# Reading a nanobody interface with a DUF305 protein

The target is a DUF305 domain-containing protein from Methylobacterium, possibly a single domain of it: MKSDAEDDASTREFKVADSAMMRDMDIPSTGDPEVDFHAHMIPHHNGAVAMAGVALKHAKDPATKAMAPKIVAAQATEISDMEAWLTRHGK

The starting binder is a nanobody: QVQLQESGGGLVQPGGSLRLSCAASGFTLSDYNMRWYRQAPGEEREFVAFILSFVGVTNYADSVKGRFTISRDNGKNTLYLQMNSLKPEDTAVYFCVARFRPLDQSWGQGTQVTVSS

The predicted pose of the binder on its target:
């Protein structure tokens, strides 16, 4: 197995996205299921967009290149809606 | 340490344009999801525009789509809202908002936009 220092550029960037998502999802639960849903799903979606961005940068397969922008667009809209919900509810 | 400073508001005629700026300090603006909100007198705060961290994908309220553009200049650590084809119903205090963590956001003090003949 390659060490981290020997990783390809795409592997390093996917690892960065994975690590950031896991760190950002480590949020104390409030006990309010609506708040906790939004607070946990936002970093989950941020991670999906980051990974789609890595794919857009490195992938050459046409199907992958077509799928990644769809993920970015859909997830960005959902992130915007989830953050707006939190704001409306004083968060 | 964290500061968001809006500017560029003012009085403008219907159909006119304004460009709002939000200078950020204490953090790197492009690392975070950034938003414009607005609040008219006696109303709740209303989402206007969103720009996603890093990749910069944008989203807009239906009421402003095609007229407003959110953008950023990472070299100046500044967020912008270009407002074209302004209408009286766009009259509000406009706020720049940064969300650092899902339950942690910071608001600027706002800049007044008034659209009136």
């Amino acid at each position: 197995m390659k060490s981290d220092a020997e990783d390809d550029a795409s592997t390093r960037e996917f690892k960065v996205a994975d690590s950031a998502m896991m760190r950002d999802m480590d949020i104390p639960s409030t006990g309010d299921p609506e708040v906790d849903f939004h607070a946990h799903m936002i970093p989950h979606h941020n991670g999906a967009v980051a990974m789609a961005g890595v794919a857009l940068k490195h992938a050459k397969d046409p199907a992958t290149k077509a799928m990644a922008p769809k993920i970015v667009a859909a997830q960005a809209t959902e992130i915007s809606d989830m953050e707006a919900w939190l704001t409306r509810h004083g968060k | 340490q964290v500061q968001l400073q809006e500017s560029g508001g003012g009085l403008v005629q219907p159909g006119g344009s304004l460009r709002l700026s939000c200078a950020a300090s204490g953090f790197t603006l492009s690392d975070y999801n950034m938003r414009w909100y607005r609040q008219a007198p006696g109303e709740e705060r209303e989402f206007v525009a969103f720009i996603l961290s890093f990749v910069g994908v944008t989203n807009y309220a239906d009421s402003v789509k095609g007229r407003f553009t959110i953008s950023r200049d990472n070299g100046k650590n500044t967020l912008y809202l270009q407002m074209n084809s302004l209408k009286p119903e766009d009259t509000a205090v406009y706020f720049c908002v940064a969300r650092f963590r899902p339950l942690d956001q910071s608001w600027g003090q706002g800049t007044q936009v008034t659209v009136s003949s």

The site is mostly helical. It offers nonpolar side chains such as V35, A39, V49, A76, I79 and L86, alongside polar N46, S80, E83 and T87, while loops contribute I27 and K91. Nanobody residues are numbered sequentially, without an antibody numbering scheme.

Every structure and every change in binding described here is a prediction, with nothing measured. Each variant is compared with the template, meaning the best design so far.

## 1. R35Y, F50T and P102L

What happens when all three binding loops change together? In the binder, R35 of CDR1 forms a salt bridge with target E83, F50 of CDR2 rests against I79 and S80, and P102 of CDR3 meets I27, A39 and P43.

With R35Y, F50T and P102L, predicted binding is reduced, and the variant cannot be placed reliably. Losing a charge, an aromatic ring or proline's rigidity could each matter, but their effects cannot be separated.

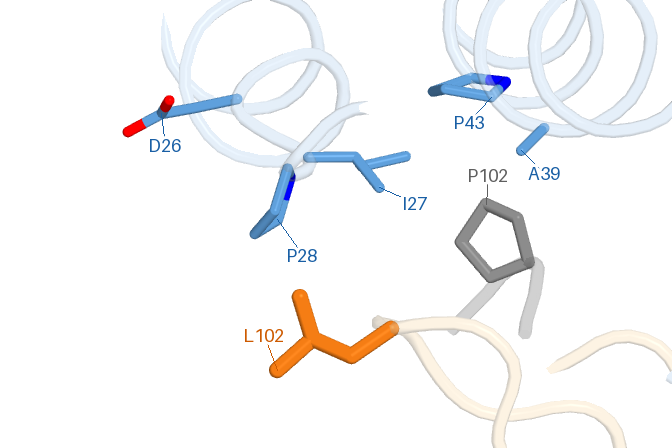
P102L near target I27, A39 and P43, with the variant laid onto the earlier pose (old side chain gray, new one orange, target residues blue). The close-ups each come from a single predicted structure, whose polar contacts are dashed; the text follows the consensus of the predictions, so the two can differ.

## 2. F50W

What does a larger ring do where F50 covers target I79 and S80?

F50W leaves predicted binding essentially unchanged. The pose shifts and tryptophan lies against A76 and I79. Binder D31 and Y32 now reach target R23, and L52 reaches N46, but N33 loses hold of E83 and R35 fits less closely against it. The gains and losses may cancel, and the template stays.

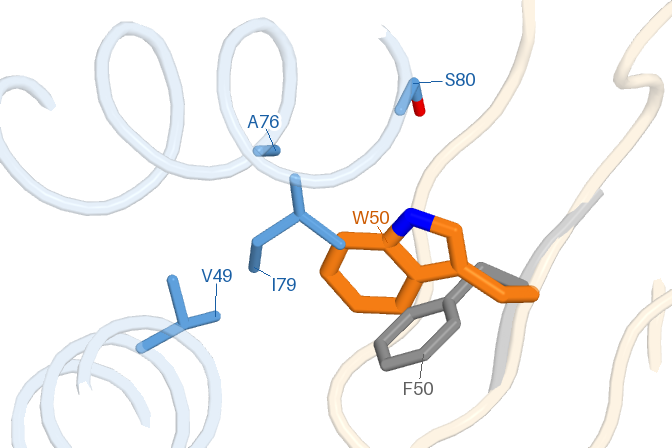
F50W with target V49, A76, I79 and S80, the old binder laid onto the new pose.

## 3. N59Q

Binder N59, in CDR2, touches target S80 and hydrogen-bonds to it. Does it matter if N59Q lengthens this amide side chain by one carbon?

The variant is about level by the score and is not kept. Glutamine bonds to both T77 and S80, but such bonds may only replace those already made with water.

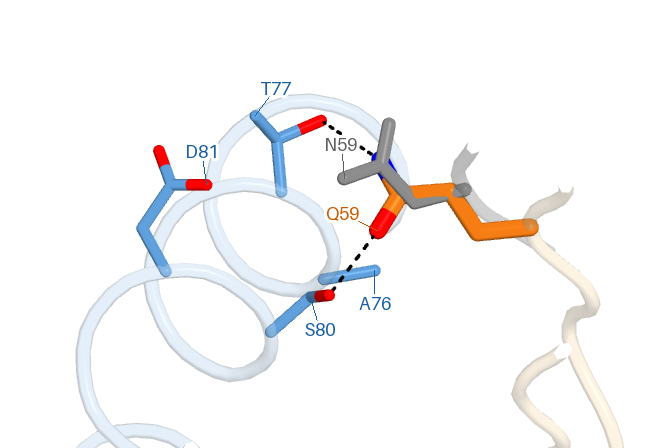
N59Q beside target A76, T77, S80 and D81.

## 4. R99Y

R99, in the binder's CDR3, lies along target E83 and L86 and hydrogen-bonds to T87 and the backbones of E83 and K91. How does tyrosine compare?

R99Y comes out behind in the prediction, with no dependable pose. A rigid, neutral ring probably cannot reproduce arginine's reach and spread of hydrogen-bond donors.

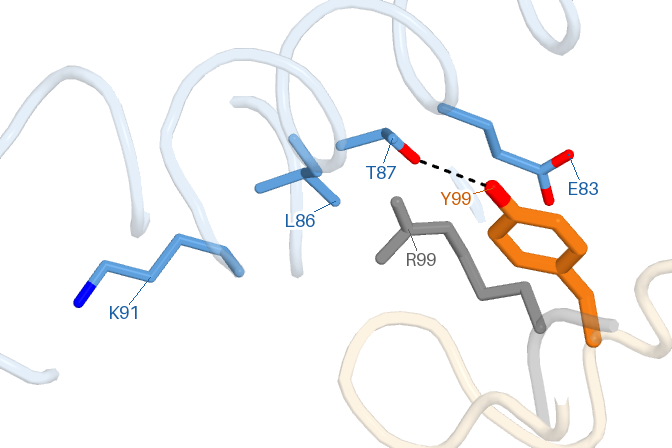
R99Y with target E83, L86, T87 and K91.

## 5. N33R

Binder N33, in CDR1, touches and hydrogen-bonds to the acidic target residue E83. What does a positive charge do here?

N33R is expected to hurt badly, and the modelled arrangement becomes uncertain. Arginine may be too large for this spot, or may crowd the binder's R35 and R99, which already attend to E83.

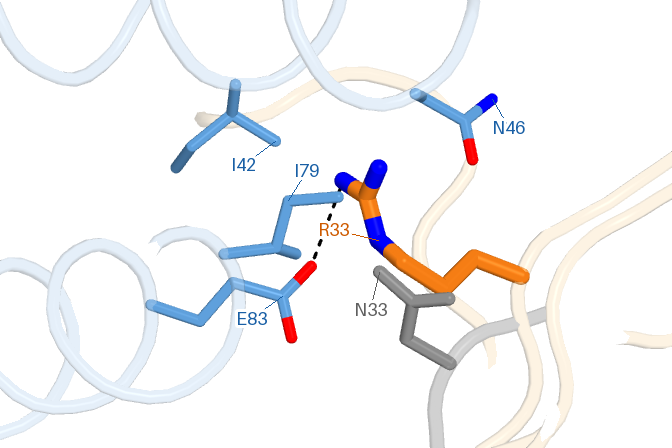
N33R among target I42, N46, I79 and E83.

## 6. Q105E

Q105, in the binder's CDR3, hydrogen-bonds to target T87 and the backbone of K91. What follows if its amide becomes an acid of similar size?

With Q105E, predicted binding is improved, and this variant becomes the template. Glutamate keeps a bond to T87 and settles against it, while binder R35 gains bonds to T87 and the E83 backbone. The negative charge may help organize the nearby positive side chains, though no salt bridge to K91 appears.

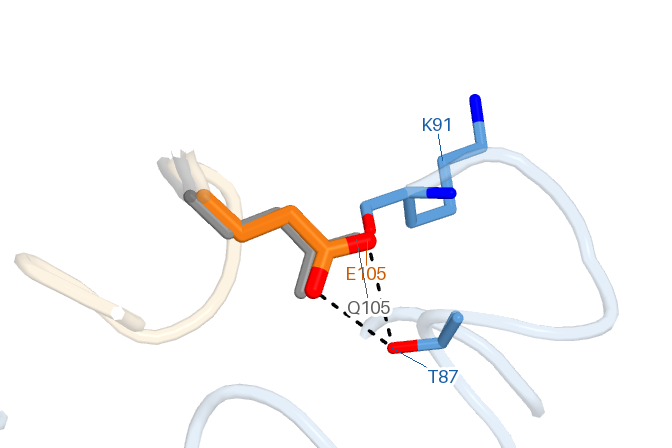
Q105E beside target T87 and K91.

## 7. G56D, R99L and R101N

Binder G56, in CDR2, has no lasting target contact. In CDR3, R99 engages E83, L86, T87 and K91, and R101 only grazes D26. How does the binder respond to G56D, R99L and R101N together?

The variant is far inferior by the score and yields no trustworthy pose. Leucine cannot make R99's side-chain hydrogen bonds, a likely cause. The replacements also make the binder more negative against a site with acidic residues, so none can be blamed alone.

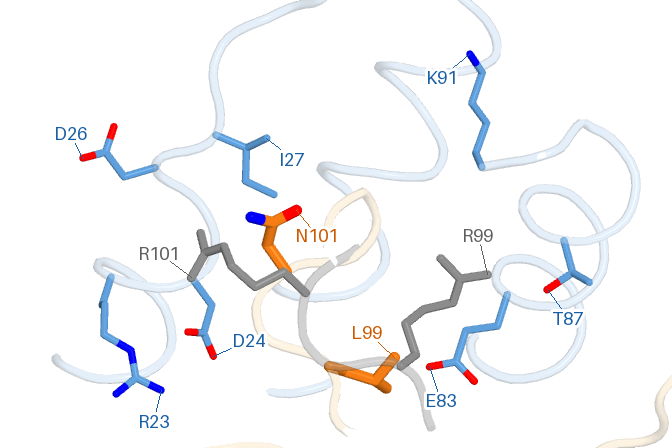
R99L and R101N with target residues including D26, E83, T87 and K91.

## 8. E105F

Binder E105 leans on target T87 and hydrogen-bonds to it. What if an aromatic ring takes its place?

The modelled interaction gets much weaker with E105F, and no clear binding position emerges. Phenylalanine brings bulk without a hydrogen-bonding group, which probably suits this polar spot poorly.

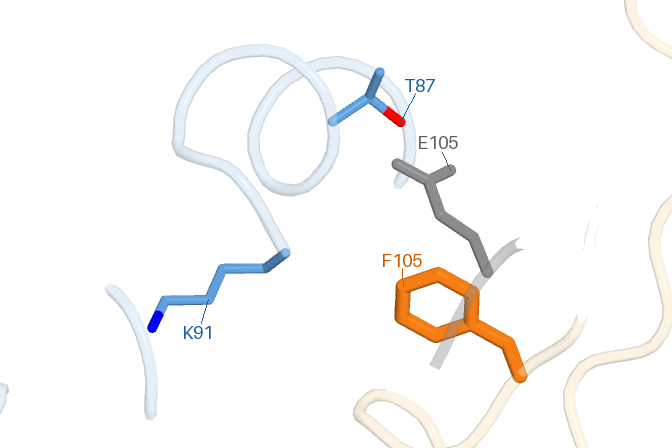
E105F near target T87 and K91.

## 9. N59L

How much does the hydrogen bond from binder N59 to target S80 matter? N59L substitutes a nonpolar side chain of similar size.

The prediction hardly moves, and the template is retained. Leucine gives up S80 and rests on A76. With asparagine, glutamine and leucine performing alike, this position seems to accept either polar or nonpolar contact.

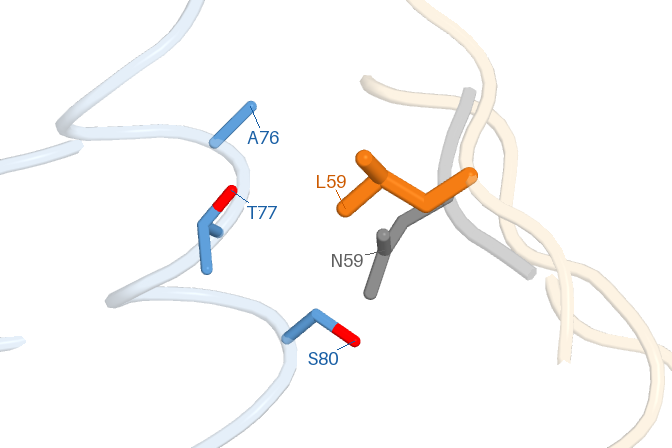
N59L with target A76, T77 and S80.

## 10. V57I

Binder V57, in CDR2, covers target V72 and A76. What difference does the extra carbon of V57I make?

Predicted binding is about the same, so valine stays. Isoleucine meets the same residues, while binder R99 loses its bond to the E83 backbone. Valine apparently covers this small patch well enough.

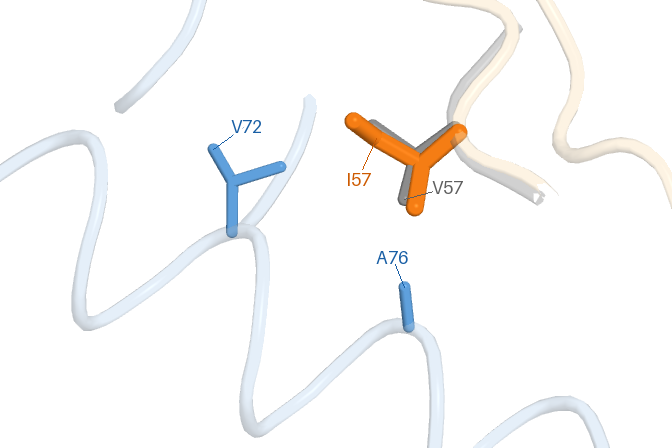
V57I against target V72 and A76.

## 11. R35K

Binder R35 lies against target E83, forms a salt bridge with it, and bonds to its backbone and to T87. What happens when lysine carries the charge?

R35K comes out ahead in the prediction and becomes the template. Lysine keeps only the salt bridge, and R99 also loses its bond to the E83 backbone. The contacts do not explain the gain, although a slimmer cation might fit more comfortably beside R99.

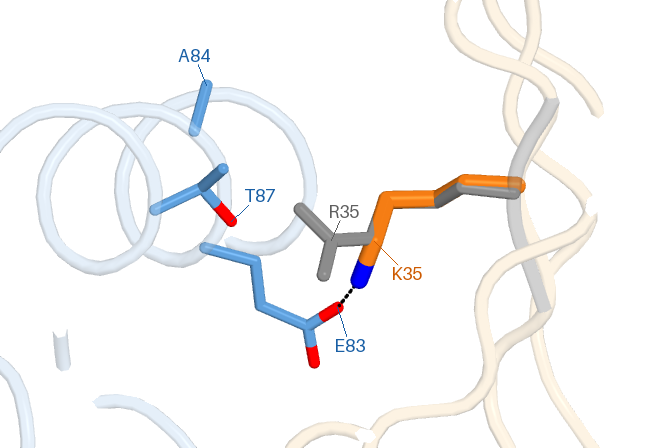
R35K with target E83, A84 and T87.

## 12. E105D

Binder E105 touches and bonds to target T87. How does the same charge behave on a shorter side chain?

E105D is expected to hurt. Aspartate only brushes T87 and K91, without the hydrogen bond. Glutamine and glutamate both make that bond, so reach seems to matter as well as charge.

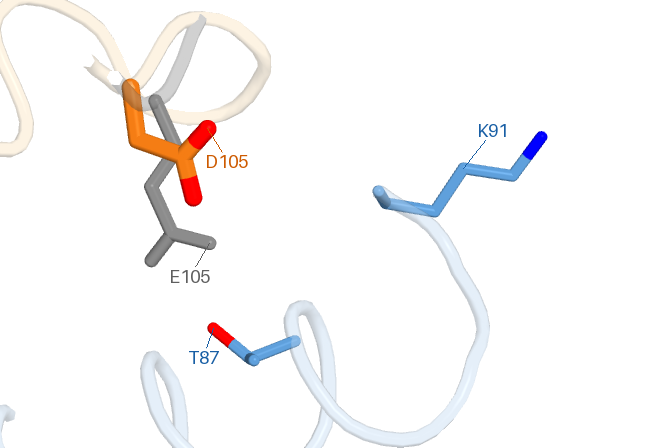
E105D beside target T87 and K91.

## 13. L103A

In the template, CDR3 residue L103 sits against target V35 and A39. What changes when it is trimmed to alanine?

The modelled interaction gets weaker with L103A. Alanine merely skims K91, and neighboring binder P102 loses I27 and P43. A larger side chain probably both covers the nonpolar patch and steadies the loop.

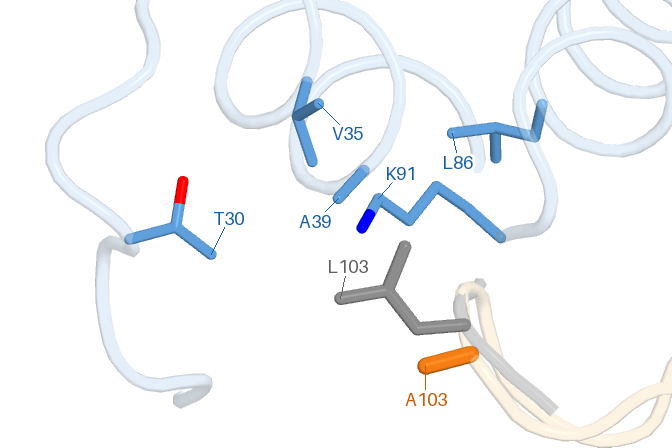
L103A with target residues including V35, A39 and K91.

## 14. R99Y with K35 and E105

Binder R99 now runs along target E83 and L86, bonding to T87 and the K91 backbone. How does R99Y fare in these new surroundings?

Predicted binding is sharply reduced, and the pose is unresolved. K35 and E105 do not compensate, which suggests that arginine's own contribution is still needed.

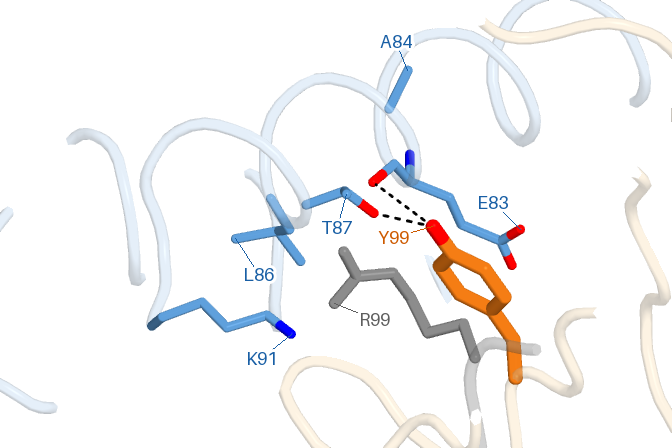
R99Y with target E83, A84, L86, T87 and K91.

## 15. S53A, N59L and L103Y

Binder S53, in CDR2, makes no steady contact, N59 bonds to target S80, and L103 covers V35 and A39. What do S53A, N59L and L103Y do in combination?

This variant is superior by the score, and all three replacements enter the template. A53 still has no steady partner, L59 rests on A76, and Y103 covers V35 and A39. Binder N33 gains a bond to N46 but fits less closely against E83, and L52 loses I79. Tyrosine's broad ring is a plausible contributor, since N59L alone made little difference in an earlier template, but no variant isolates it.

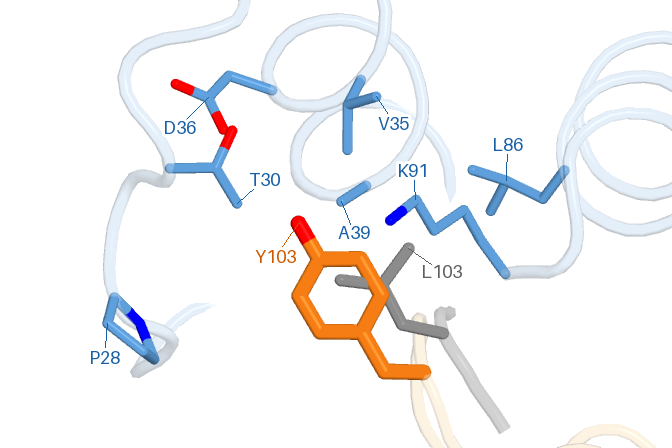
L103Y with target residues including V35, A39, L86 and K91.

## 16. R99M

Binder R99 still contacts target E83 and L86 and bonds to T87 and the K91 backbone. What about methionine, which is long and flexible but uncharged?

R99M falls far behind in the prediction and is not kept. Methionine touches only E83. Binder K35 gains contact with E83 and a bond to the S80 backbone, and Y103 reaches I27, without making up the loss. Like tyrosine, methionine lacks arginine's charged, hydrogen-bonding tip, which is probably what this position needs.

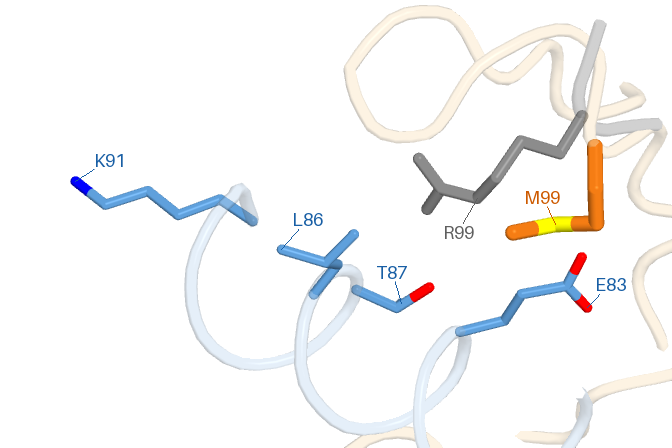
R99M with target E83, L86, T87 and K91.

## What the target wants from a binder

The best design overall is the variant from trial 15: QVQLQESGGGLVQPGGSLRLSCAASGFTLSDYNMKWYRQAPGEEREFVAFILAFVGVTLYADSVKGRFTISRDNGKNTLYLQMNSLKPEDTAVYFCVARFRPYDESWGQGTQVTVSS

It carries R35K, S53A, N59L, L103Y and Q105E. Its predicted binding is far better than the start's, with moderate confidence in the modelled interface.

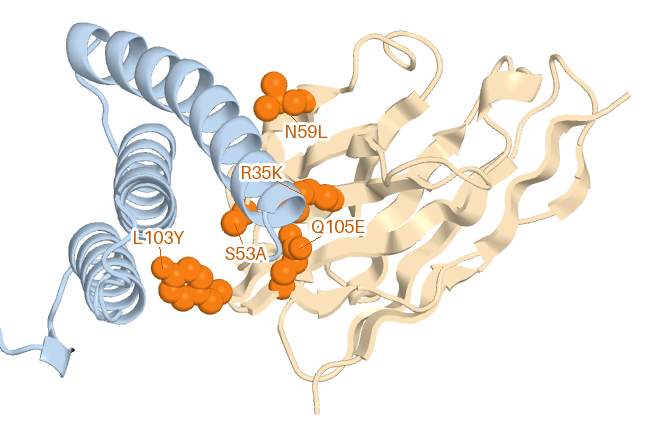
The whole final complex, with the target pale blue, the binder pale orange and side chains that differ from the start as orange spheres.

The predictions favor a precise polar arrangement around target E83 and T87. On the binder, that means a small amide at 33 bonding to N46 and E83, lysine at 35 for the salt bridge, arginine at 99, and glutamate at 105 to reach T87. Framework residues Y37 and W107 also flank T87, though neither is varied here.

Around this, the predictions favor nonpolar coverage. Binder P102 meets I27, A39 and P43, and a large side chain at 103 covers V35 and A39. In CDR2, an aromatic ring at 50 lies over I79, L52 meets V49, and valine or isoleucine at 57 covers V72 and A76. Position 59 tolerates an amide or leucine.

The changes to avoid, by these predictions, are removing arginine from 99, putting it at 33, shrinking 103 to alanine, and placing aspartate or phenylalanine at 105.